Engineer: The target is bacterial PurS, a subunit of phosphoribosylformylglycinamidine synthase: MAPTSSSKVKVHVFLKPGVLDVQGKAVEGALQGLGWSGVSNARVGKLIEFDLDGAEDPQGEAKKMCEQLLANTVIESYRIEAA

The starting nanobody, numbered sequentially, is: QVQLQESGGGLVQAGGSLRLSCAASGNVRSILTVGWYRQAPGKERELVASIASDGYTKYADSVKGRFTISRDNAKNTVYLQMNSLKPEDTAVYYCAASKYMLPYDEELGEDDYDYWGQGTQVTVSS

Analyst: All structures and outcomes here are computed predictions, not measurements.

Engineer: Say the binder gets methionine in place of both Leu32 in CDR1 and Lys99 in CDR3. Gain, loss or no real change?

Analyst: No real predicted change, so the start remains our baseline. Met32 adds the target's Ile80 to leucine's contacts with Gln59 and Ala82. Met99 keeps the backbone hydrogen bond to Ala82 and adds packing on Glu81. Losses elsewhere, including binder Glu106's salt bridge to Arg79, may offset these additions.

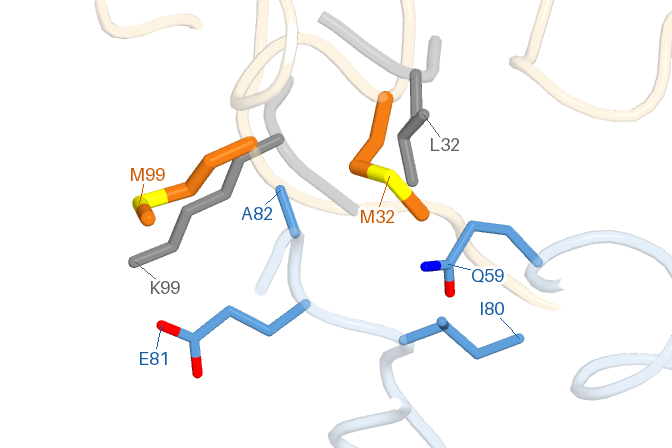
Methionines at binder positions 32 and 99 by Gln59, Ile80, Glu81 and Ala82, with old side chains gray, new ones orange and target residues blue. Throughout, dashed lines are the polar contacts of just the one model drawn; the text goes by what most predictions agree on, which may be fewer bonds.

Engineer: What happens to affinity with phenylalanine in place of Leu32?

Analyst: Predicted affinity falls sharply, and the mutant has no reliable placement. A rigid ring may not fit where leucine rests against the target's Gln59 and Ala82.

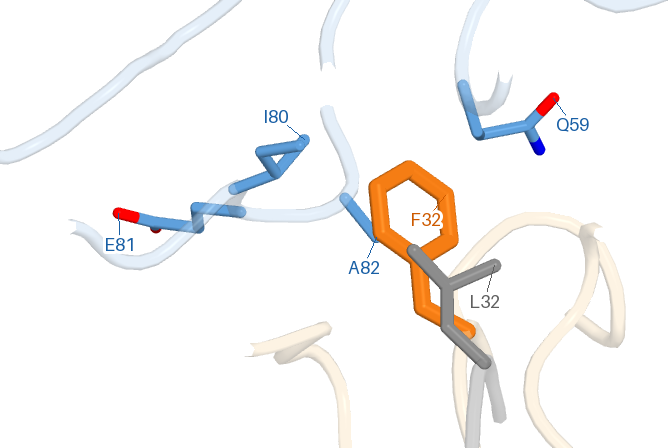
Phenylalanine in place of binder Leu32, near Gln59, Ile80, Glu81 and Ala82.

Engineer: With asparagine in place of CDR3's Tyr100, is binding tighter or looser?

Analyst: Far looser in the prediction, with no convincing complex. Tyrosine lies against the target's Arg79 and Glu81, and small, polar asparagine probably cannot cover those long side chains.

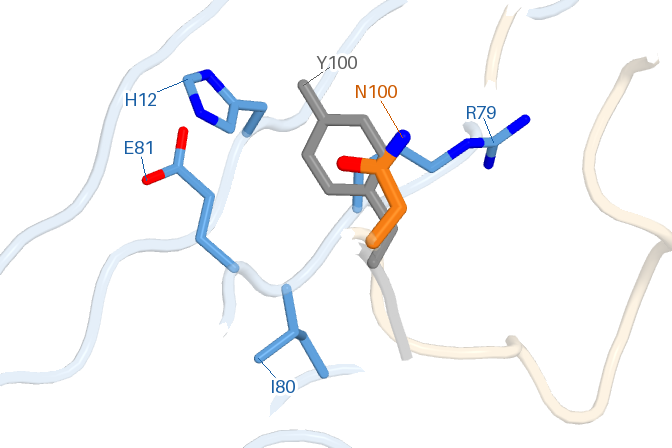
Asparagine in place of binder Tyr100, laid onto the baseline pose near Arg79 and Glu81.

Engineer: How would you classify valine in place of Leu32 with glutamine in place of CDR3's Leu108?

Analyst: Strongly affinity-reducing, as modelled, with the pose uncertain. Valine may fall short of the target's Gln59 and Ala82, while glutamine puts a polar group where leucine meets Arg79. Either could be responsible.

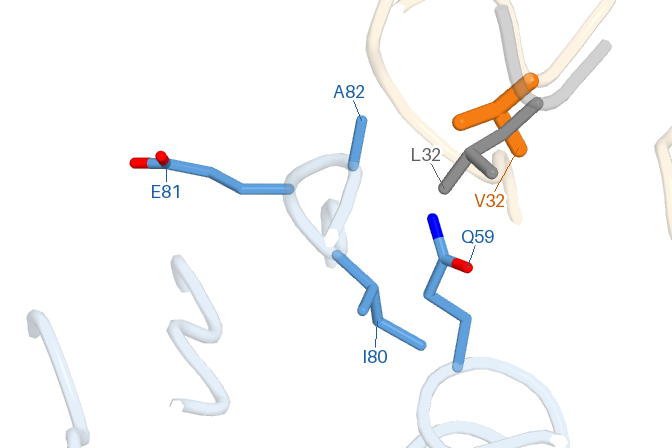
Valine in place of binder Leu32, near Gln59 and Ala82.

Engineer: Is methionine in place of Lys99, alone, a gain-of-binding swap?

Analyst: No, it is predicted to lose heavily, leaving no dependable pose. Lysine's backbone bond to the target's Ala82 doesn't explain this, though its charge near Glu81 may matter. Met32 apparently compensates in the earlier double mutant.

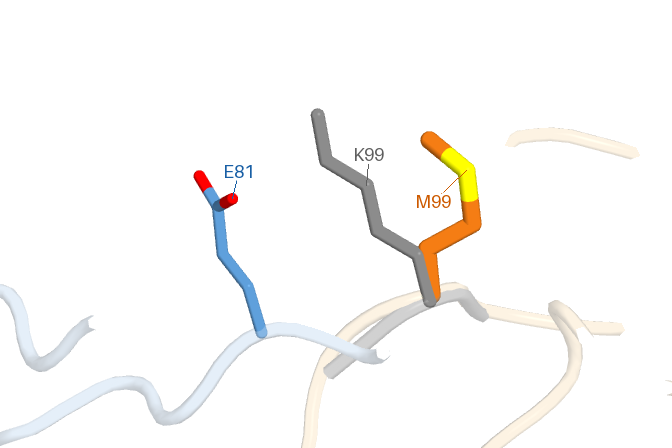
Methionine in place of binder Lys99, laid onto the baseline pose beside Glu81.

Engineer: Does tyrosine in place of Leu32 enhance affinity?

Analyst: No, computed affinity is greatly diminished, and the docking is unresolved. Both rings fare badly, suggesting that the spot by the target's Gln59 and Ala82 suits a flexible, nonaromatic chain.

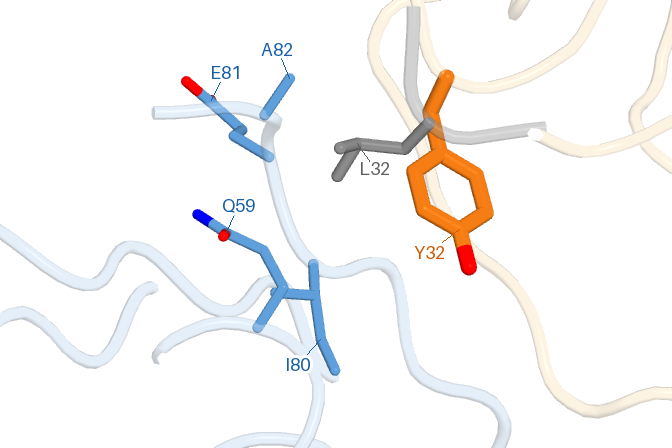
Tyrosine in place of binder Leu32, near Gln59, Ile80, Glu81 and Ala82.

Engineer: Say we put proline in place of CDR3's Gly109. Gain or loss?

Analyst: A predicted gain, making this the baseline. Glycine only grazes the target's Arg79 and proline makes no lasting contact, so it may act by stiffening the loop. Binder Leu32 gains packing on Ile80 and Glu81, and Lys99 on Glu81, although some contacts with Glu67 and Arg79 go.

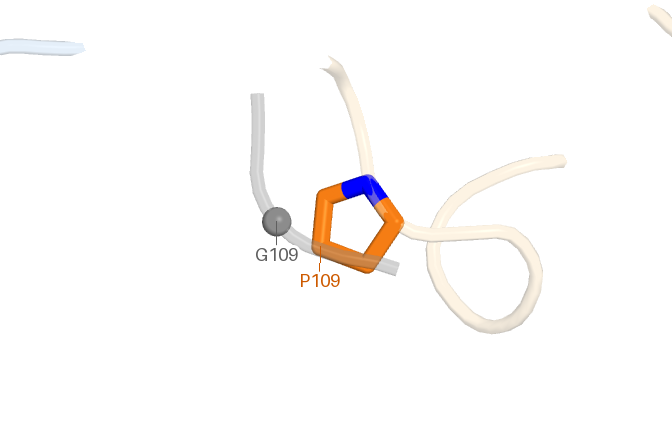
Proline in place of binder Gly109, with no target residue close enough to draw.

Engineer: What does affinity do with phenylalanine in place of Tyr100 and glycine in place of Leu102, both in CDR3?

Analyst: Predicted affinity rises, and both swaps join the baseline. Phenylalanine still covers the target's Arg79 and Glu81, so the hydroxyl seems dispensable. Glycine gives up leucine's packing on Arg79 and backbone bond to Lys63. Meanwhile, binder Tyr104 regains Glu67, Leu108 regains Arg79, and Glu106 pairs with Lys16. The loop may settle better, but neither swap can be credited alone.

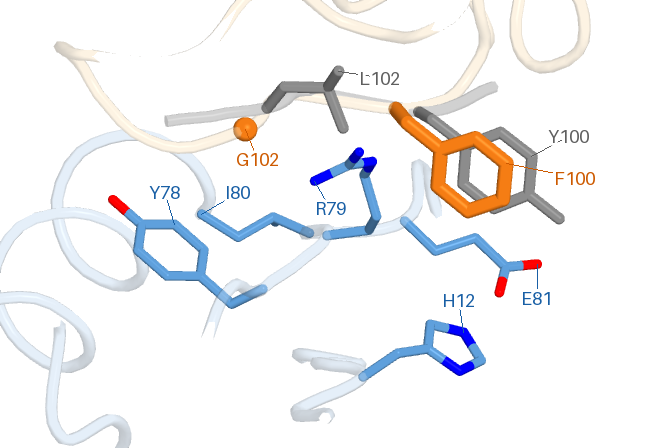
Phenylalanine in place of binder Tyr100 and glycine in place of Leu102, along Tyr78, Arg79 and Glu81.

Engineer: Tighter or looser with methionine in place of Leu108?

Analyst: Neither; it is expected to bind about as well, and leucine stays. Both hydrophobic chains rest on the target's Arg79.

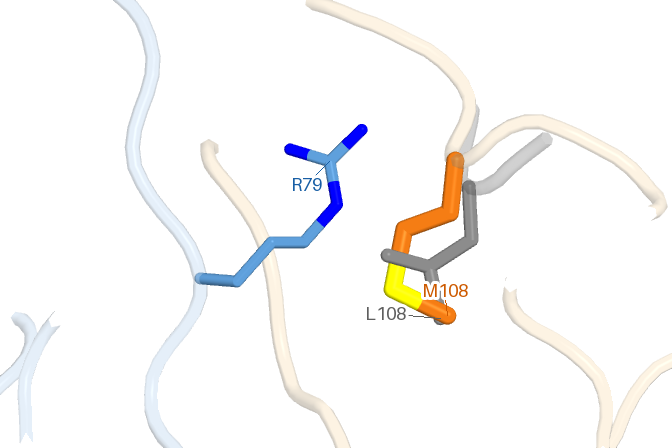
Methionine in place of binder Leu108, beside Arg79.

Engineer: Classify leucine in place of Phe100 with phenylalanine in place of CDR3's Pro103.

Analyst: Severely affinity-reducing by prediction, with no trustworthy pose. One swap removes the ring over the target's Arg79 and Glu81; the other replaces a compact, rigid residue on Tyr78 with a bulky one. Their effects can't be separated.

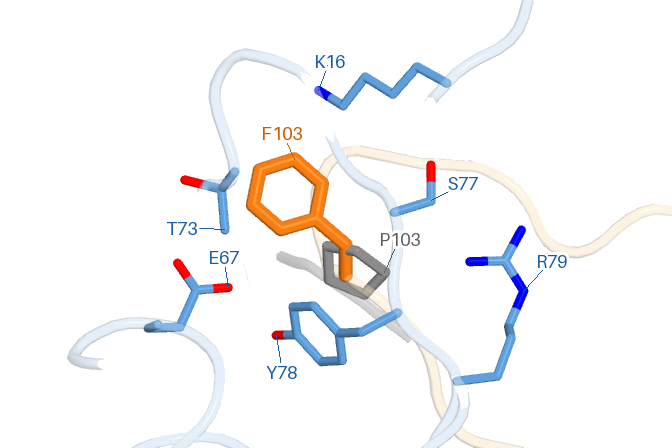
Phenylalanine in place of binder Pro103, near Ser77, Tyr78 and Arg79.

Engineer: Does phenylalanine in place of CDR3's Tyr104 count as gaining binding?

Analyst: No, the predicted loss is large. Tyrosine packs against the target's helix at Lys63 and Glu67, which phenylalanine only brushes. Binder Leu32 also loses Ile80, and Lys99 loses its packing and salt bridge with Glu81. Only a hydroxyl is removed, suggesting this charged patch prefers a polar group.

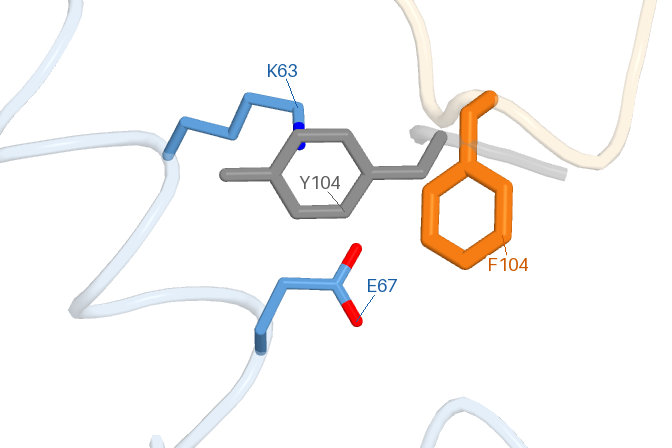
Phenylalanine in place of binder Tyr104, beside Lys63 and Glu67.

Engineer: Is affinity enhanced by glycine in place of CDR1's Ser30?

Analyst: No, modelled affinity is comparable, so serine stays. Either residue just skims the target's Ala82.

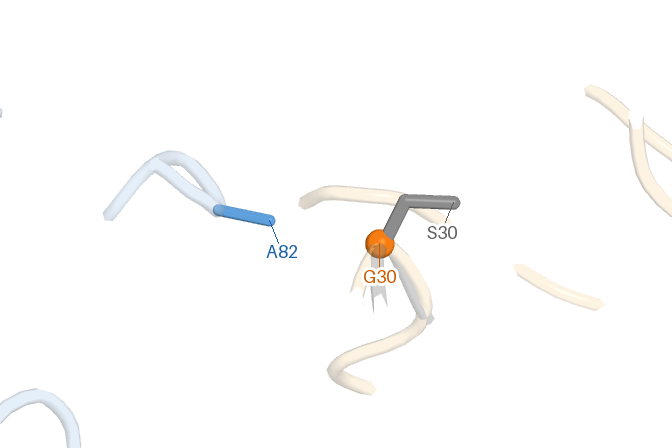
Glycine in place of binder Ser30, near Ala82.

Engineer: Take phenylalanine in place of CDR2's Tyr56 and tryptophan in place of Phe100. Gain or loss?

Analyst: No real predicted change, and neither is kept. Position 56 hardly reaches the target's Lys63 either way. Tryptophan extends beyond Arg79 and Glu81 to His12 and Ile80, but binder Lys99 loses its hold on Glu81, perhaps cancelling the benefit.

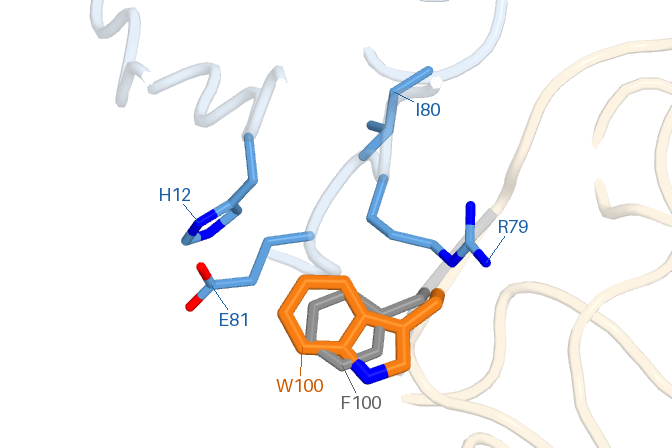
Tryptophan in place of binder Phe100, by His12, Arg79, Ile80 and Glu81.

Engineer: What happens with tryptophan in place of Phe100 and tyrosine in place of CDR3's Met101?

Analyst: Computed affinity drops steeply, and no credible pose emerges. Methionine nestles among the target's Gln59, Lys63 and Ile80, where a ring may be too bulky. Tryptophan is tolerated in the previous mutant, so suspicion falls on tyrosine, though it isn't tested alone.

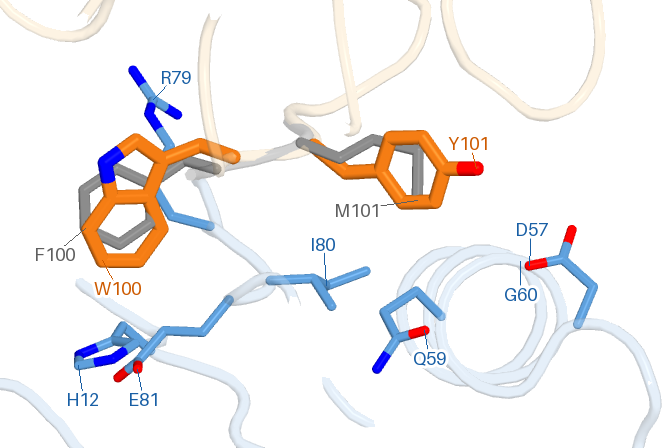
Tyrosine in place of binder Met101 and tryptophan in place of Phe100, near Gln59, Arg79, Ile80 and Glu81.

Engineer: Tighter or looser with isoleucine in place of Met101?

Analyst: Looser, the prediction says. Isoleucine keeps the backbone hydrogen bonding to the target's Ile80 and still touches Lys63, but no longer packs against Gln59 or Ile80. Binder Leu32 loses Ile80 too. The shorter, branched chain probably lacks methionine's reach.

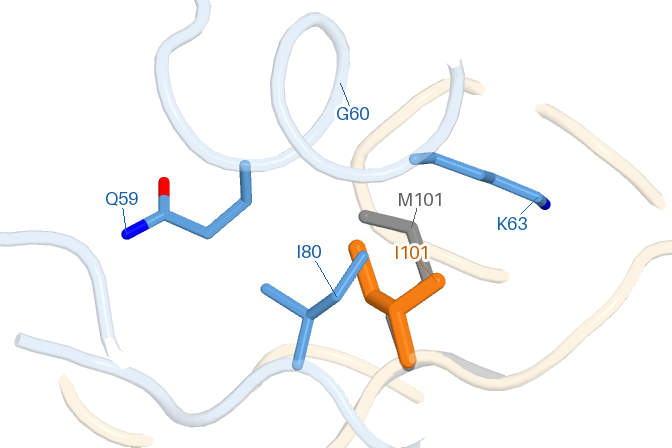
Isoleucine in place of binder Met101, among Gln59, Lys63 and Ile80.

Engineer: How do you classify aspartate in place of Tyr104?

Analyst: Affinity-enhancing in the prediction, so it enters the baseline. Aspartate still packs against the target's Lys63 and adds a salt bridge to it. That pairing plausibly outweighs losing the contact with Glu67 and binder Glu106's bridge to Lys16, and fits a preference for polarity here.

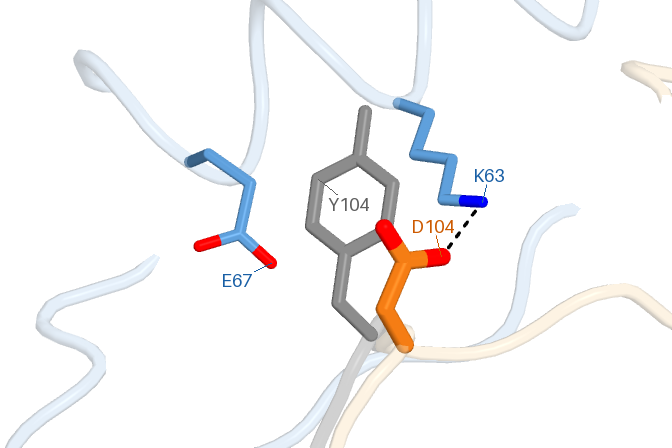
Aspartate in place of binder Tyr104, beside Lys63 and Glu67.

Engineer: Which design is best overall?

Analyst: The one carrying Phe100, Gly102, Asp104 and Pro109, predicted to bind far better than the start: QVQLQESGGGLVQAGGSLRLSCAASGNVRSILTVGWYRQAPGKERELVASIASDGYTKYADSVKGRFTISRDNAKNTVYLQMNSLKPEDTAVYYCAASKFMGPDDEELPEDDYDYWGQGTQVTVSS

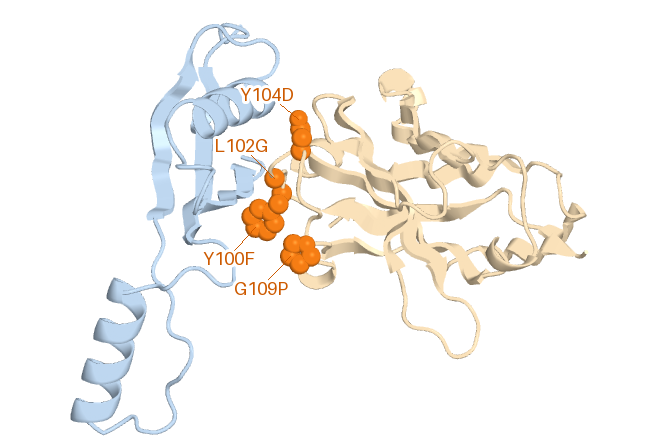
The final complex, with the target pale blue, the binder pale orange and changed side chains as orange spheres.

Engineer: What does this target want from a binder?

Analyst: The predictions favor CDR3 lying along the target's strand around Ile80, with backbone hydrogen bonds from Met101 to Ile80 and Lys99 to Ala82. They favor an aromatic ring at binder position 100 over Arg79 and Glu81, methionine's reach at 101, and leucine at 32. Binder Pro103 rests on Tyr78, and leucine or methionine at 108 suits Arg79. Proline at 109, and glycine at 102 alongside Phe100, may help shape the loop.

Complementary charges surround this core: binder Asp54 and Asp104 meet Lys63, Glu106 and Asp112 meet Arg79, and Lys99 meets Glu81. The predictions argue against rings at binder position 32, asparagine at 100, isoleucine and probably tyrosine at 101, phenylalanine at 104, and methionine at 99 on its own.